The target is a DUF2508 domain-containing protein from Oscillospiraceae.

Target sequence: MRKYEILANYAHNQREFLEQDIRQLQENLRYRTVSQVDCLELIIAQERLTMFVQVMSDVRHILGKDKPQNTGHNFTENK

Starting minibinder: MAEEDEEEDPEEDDEEELARRATIARDFLALRAKFQAKAAKRFRAVERLLEDPDATPEQRKFFKILEKQIIKNQIYFMNVLRYFLKLFLQ

All structures and binding outcomes here are computed rather than measured.

The first step evaluates V80→I, in the binder's second helix, and the result is predicted to bind far more tightly than the starting design. Valine only grazes target Y10, whereas isoleucine rests against both Y10 and F52. Its extra carbon probably fills space beside these aromatic rings. At a distance, binder R20 and D27 gain salt bridges to target D66 and K65, while binder K34 loses its bridge to target D58. This variant becomes the baseline.

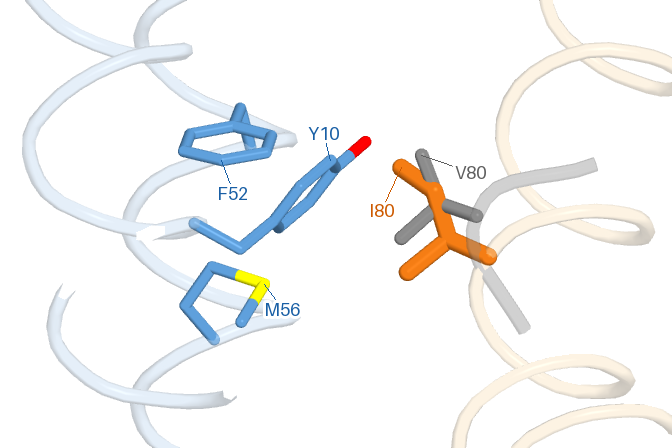
V80→I beside target Y10, F52 and M56, with the old side chain gray, the new one orange and target residues blue. Dashes in these pictures mark polar contacts in a single prediction; a bond that most other predictions lack is treated as absent in the text.

For Q69→D with L87→F, both in the second helix, predicted affinity falls steeply. Aspartate trades a hydrogen bond to target R48 for a salt bridge, and phenylalanine meets target K3 and I6 as leucine does. These contacts do not explain the loss, and the pair is discarded.

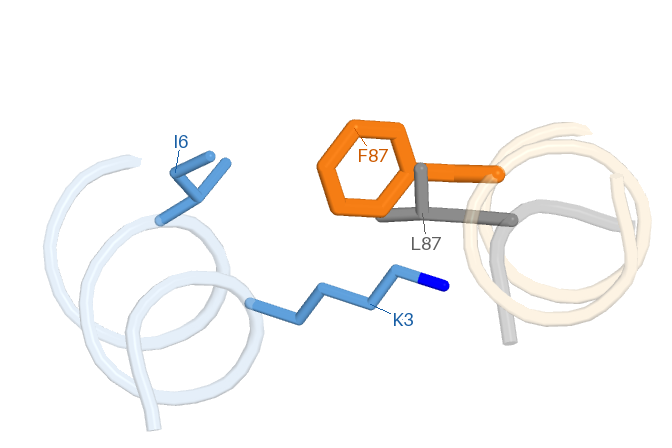
L87→F beside target K3 and I6.

One would expect the variant with F62→Q and L87→Q to bind much more weakly than the baseline. Binder Q62 hydrogen-bonds to target Q36 and reaches L40. Binder Q87 forms a backbone hydrogen bond with target K3 but gives up leucine's packing against K3 and I6. The new polar bonds may not repay the loss of hydrophobic side chains, so the baseline stands.

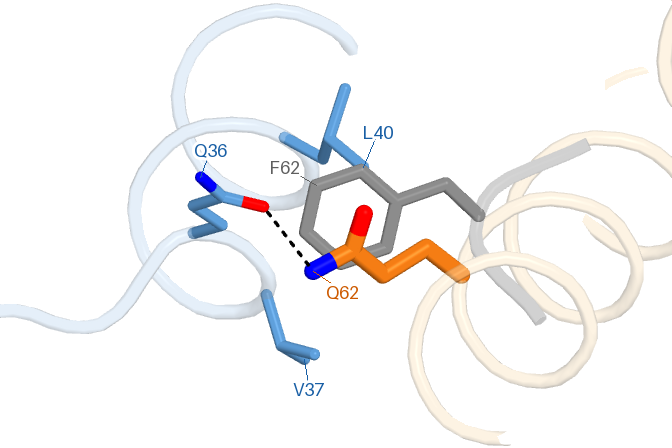
F62→Q beside target Q36, V37 and L40.

Next come D27→F and F28→I in the first helix, giving a far looser predicted binder. In the baseline, D27 pairs with target K65, and F28 covers target V59, I62 and L63. The variant cannot be placed reliably on the target, so its contacts are unknown. Losing the charge, the ring at position 28, or both could be responsible, and neither substitution is kept.

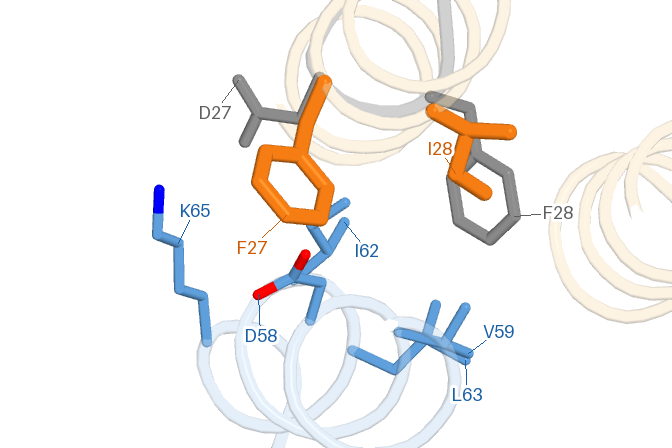
D27→F and F28→I, laid onto the earlier design's pose, beside target D58, V59, I62, L63 and K65.

With Q69→E, predicted affinity stays about level. Glutamate remains against target I44 and turns the hydrogen bond with R48 into a salt bridge. A negative charge is thus tolerated here, but brings no evident gain, and glutamine stays.

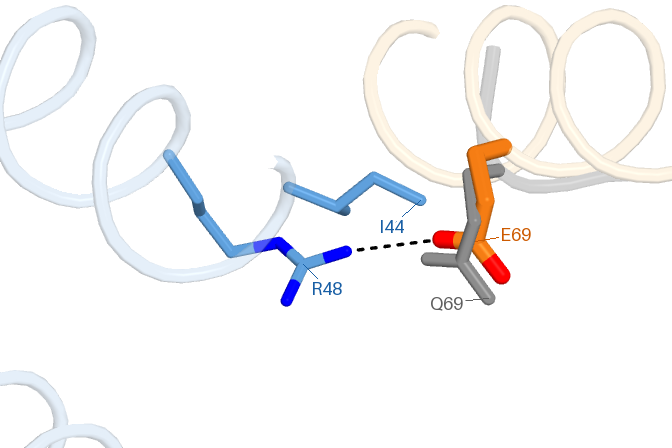
Q69→E beside target I44 and R48.

Combining F35→Y in the first helix with F62→L in the second is expected to tighten binding. Tyrosine preserves the ring's contact with target M51 and V55 and adds hydrogen bonds to D58 and the backbone of Q54 and V55. Leucine extends position 62's reach from target Q36 to the hydrophobic V37 and L40. Either could supply the gain, and both enter the new baseline.

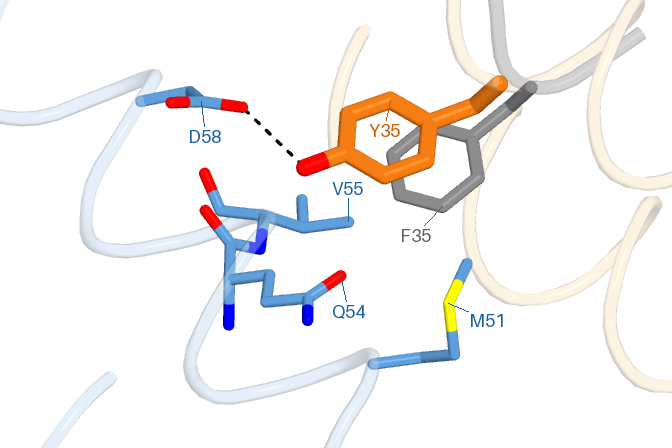
F35→Y beside target M51, Q54, V55 and D58.

The next step tests F77→Y and F84→L in the second helix, and the modelled binder is far weaker. Y77 gains a hydrogen bond to the backbone of target R48 but loses contact with F52. L84 keeps target L7 and M56 and exchanges Y10 for V59. Each substitution gives up an aromatic partner, a plausible cause of the loss, and both phenylalanines are retained.

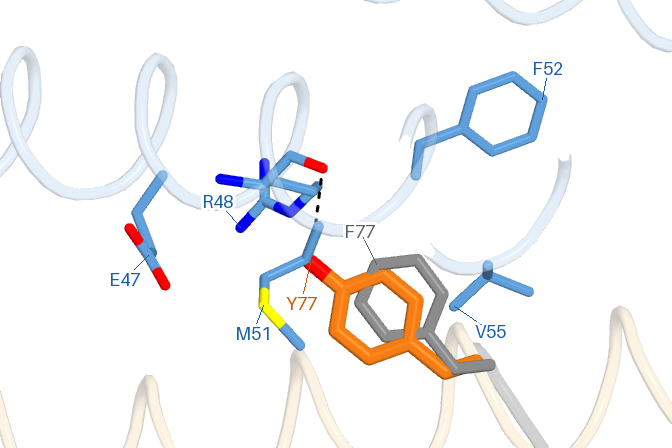
F77→Y beside target E47, R48, M51, F52 and V55.

For E8→P with L81→I, the predicted change is negligible. Binder position 8 lies in a loop with no lasting target contact. Position 81, in the second helix, only brushes target V55 with either side chain and loses a faint contact with V59. Neither is adopted.

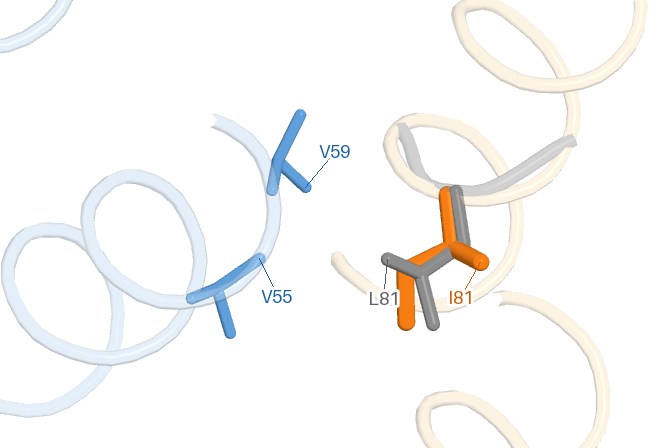
L81→I beside target V55 and V59.

One would expect I24→L with L31→A, both in the first helix, to bind about as tightly as the baseline. L24 lies against target D66 as isoleucine does. A31 surrenders most of leucine's contact with target D58, V59 and I62, which suggests that this packing is dispensable. The baseline is unchanged.

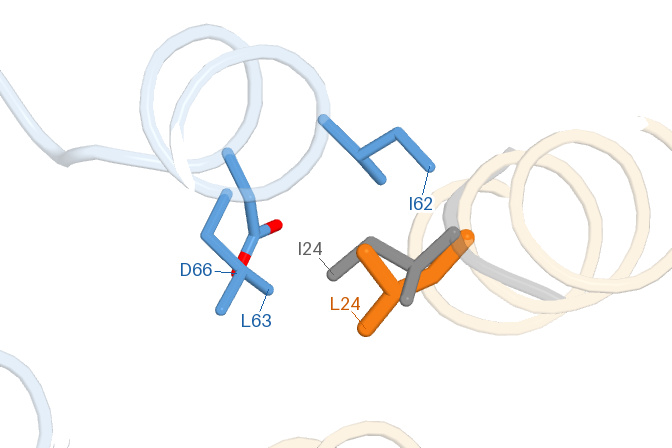
I24→L beside target I62, L63 and D66.

Under evaluation next is R42→K in the first helix, and predicted binding matches the baseline. Arginine skims target M51, while lysine forms a salt bridge with E47. Competition from water may leave such a pair worth little, and it is not carried forward.

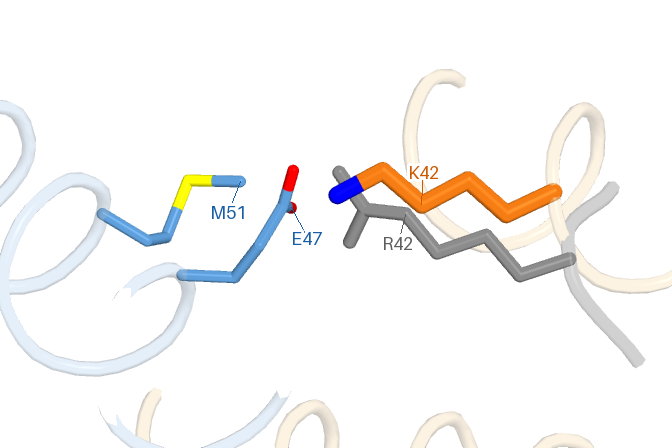
R42→K beside target E47 and M51.

With L66→A and L87→I in the second helix, computed affinity holds roughly steady. A66 touches target L40 instead of I44, and I87 keeps target K3 but loses I6. Both side chains remain hydrophobic, which may help them pass, but neither is kept.

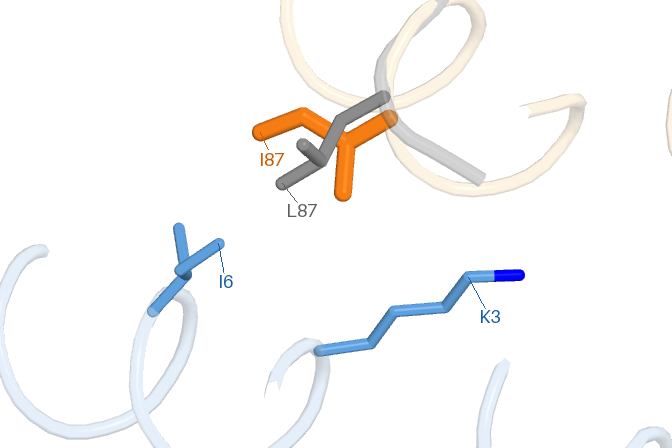
L87→I beside target K3 and I6.

The L66→Q variant should, by prediction, bind about as well as the baseline. Glutamine also shifts from target I44 to L40. Position 66 therefore seems to accept a polar side chain as well as a small one, though leucine stays.

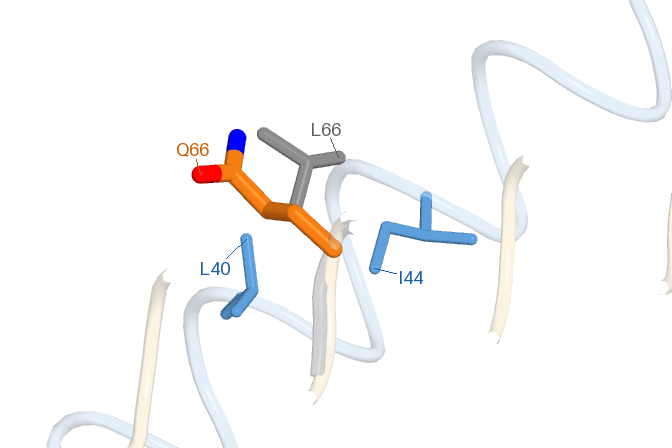
L66→Q beside target L40 and I44.

The following step examines F28→M, and the predicted binder is about as tight as before. Methionine keeps target I62 and L63 but loses V59, and binder Y35 loses its bonds to the target backbone. A flexible hydrophobic chain can apparently stand in for the ring, without displacing the baseline.

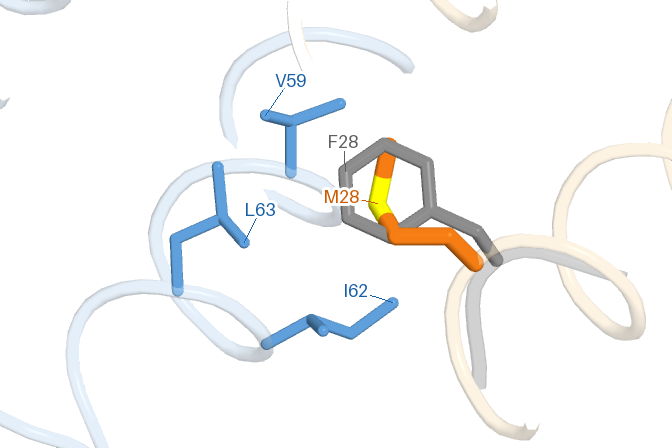
F28→M beside target V59, I62 and L63.

For L66→Q together with N73→L, predicted affinity again shows no clear movement. Q66 meets target L40 as before. L73, in the second helix, replaces a hydrogen bond to target R48 with packing against it, suggesting that the bond is not essential. The pair is set aside.

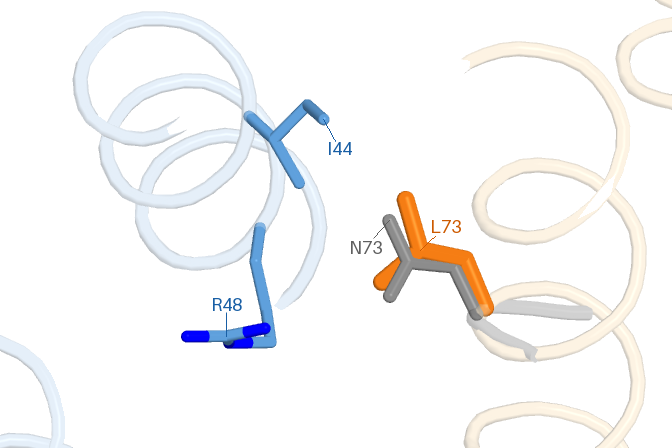
N73→L beside target I44 and R48.

One would expect N73→H with L87→G to bind more weakly than the baseline. Histidine exchanges the bond to target R48 for contact with I44 and R48. Glycine loses target I6 and only grazes K3 and L7. Because it removes a side chain and tends to loosen helices, glycine is the likelier culprit, though it is not tested alone. Both are dropped.

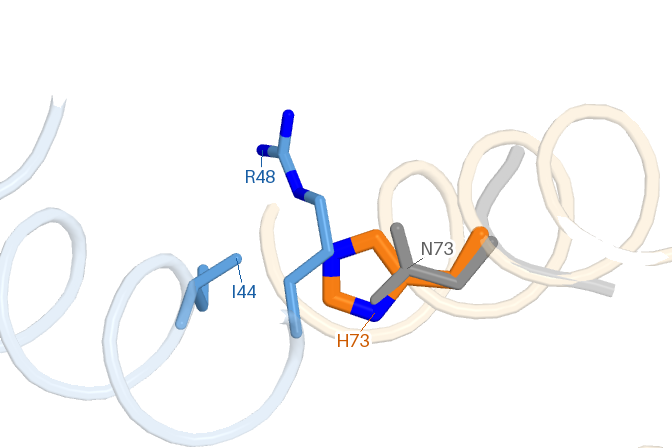
N73→H beside target I44 and R48.

Next is I24→T, which leaves predicted binding about the same. Threonine leaves target D66 and just reaches I62, and binder R20 loses its salt bridge to D66. These contacts seem to contribute little, and the baseline remains.

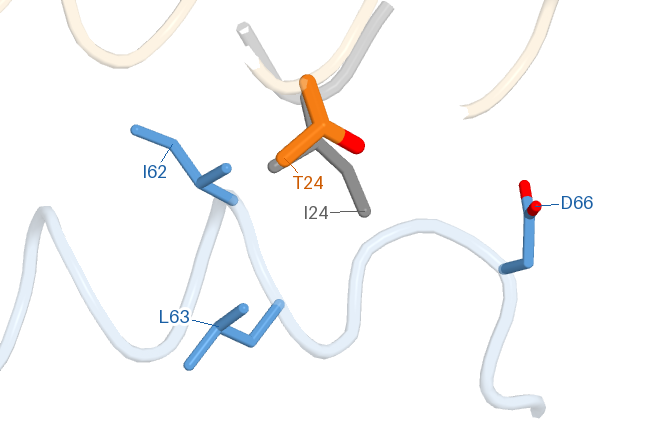
I24→T beside target I62, L63 and D66.

With K38→L in the first helix, the computed affinity is essentially unchanged. Lysine brushes target M51 and Q54, and leucine only M51. The site is probably too peripheral to reward a hydrophobic group, so lysine stays.

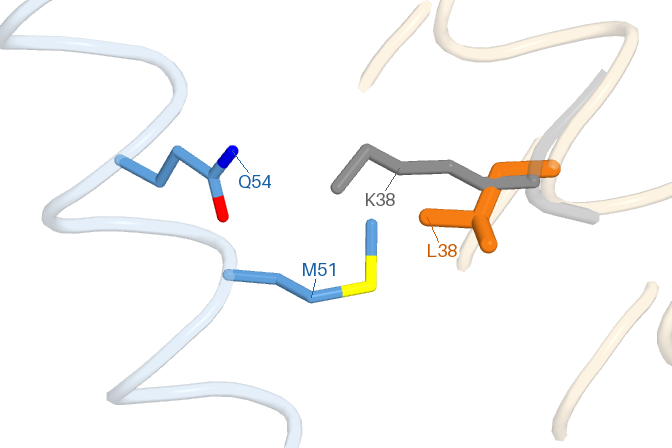
K38→L beside target M51 and Q54.

A variant with I65→F and F84→Y in the second helix is expected to bind less tightly. F65 adds target E41 to its contacts with V37 and L40. Y84 adds target V59 and a hydrogen bond to the backbone of L7, while binder Y76 loses target F52. The extra bulk, or a hydroxyl in hydrophobic surroundings, may strain the fit. Neither substitution is kept.

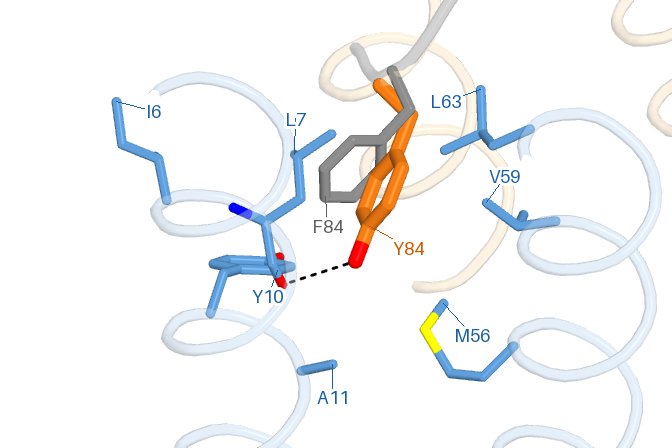
F84→Y beside target I6, L7, Y10, A11, M56, V59 and L63.

The step evaluating Y76→I, in the second helix, gives a looser predicted binder. Tyrosine hydrogen-bonds to target Q14 and lies against Q14 and F52, whereas isoleucine makes only glancing contact with R48. The shorter, nonpolar side chain apparently replaces neither ring nor hydroxyl, and tyrosine is retained.

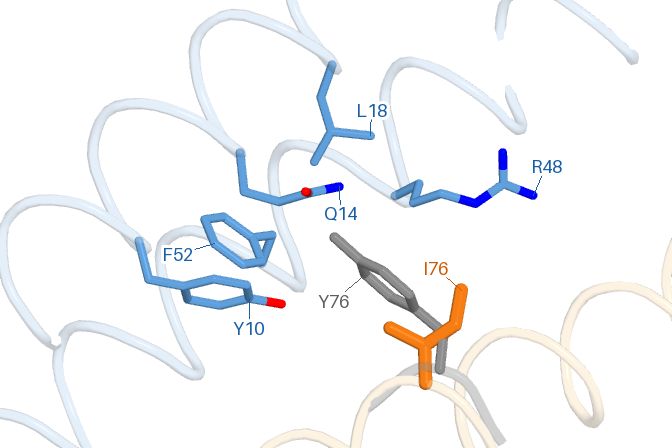
Y76→I beside target Y10, Q14, L18, R48 and F52.

The best design overall carries V80→I, F35→Y and F62→L and is predicted to bind far more tightly than the start.

Final sequence: MAEEDEEEDPEEDDEEELARRATIARDFLALRAKYQAKAAKRFRAVERLLEDPDATPEQRKLFKILEKQIIKNQIYFMNILRYFLKLFLQ

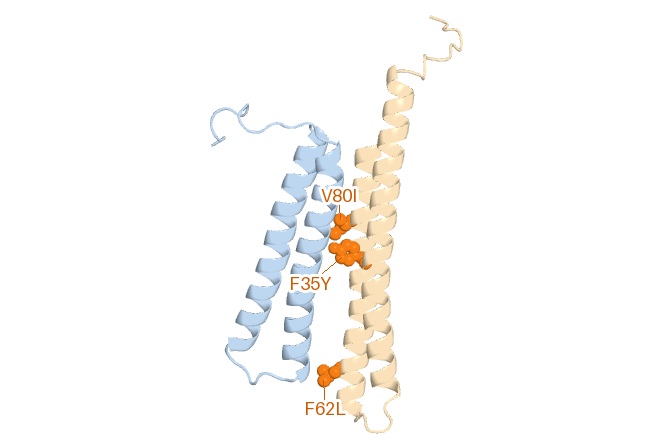
The whole final complex, with the target pale blue, the binder pale orange and side chains that differ from the start shown as orange spheres.

The predictions favor close hydrophobic packing along the target's helices. The clearest single-substitution evidence supports isoleucine at binder position 80, against target Y10 and F52, and tyrosine at 76, against target Q14 and F52. Paired substitutions support keeping phenylalanine at 77 and 84, over the target surface formed by L7, Y10, M51, F52, V55 and M56. They also favor Y35 near target D58 together with L62 near target V37 and L40. Binder position 28 accepts phenylalanine or methionine, and 87 accepts leucine or isoleucine, while binder positions 24, 31, 38, 42, 66 and 81 appear more forgiving.

The predictions discourage shortening Y76 and changing D27 and F28 together. Glycine, glutamine or phenylalanine at 87 and tyrosine at 77 or 84 also warrant caution, although each appears only alongside another substitution. An added salt bridge or hydrogen bond does not by itself promise tighter predicted binding, least of all when hydrophobic contact is given up for it.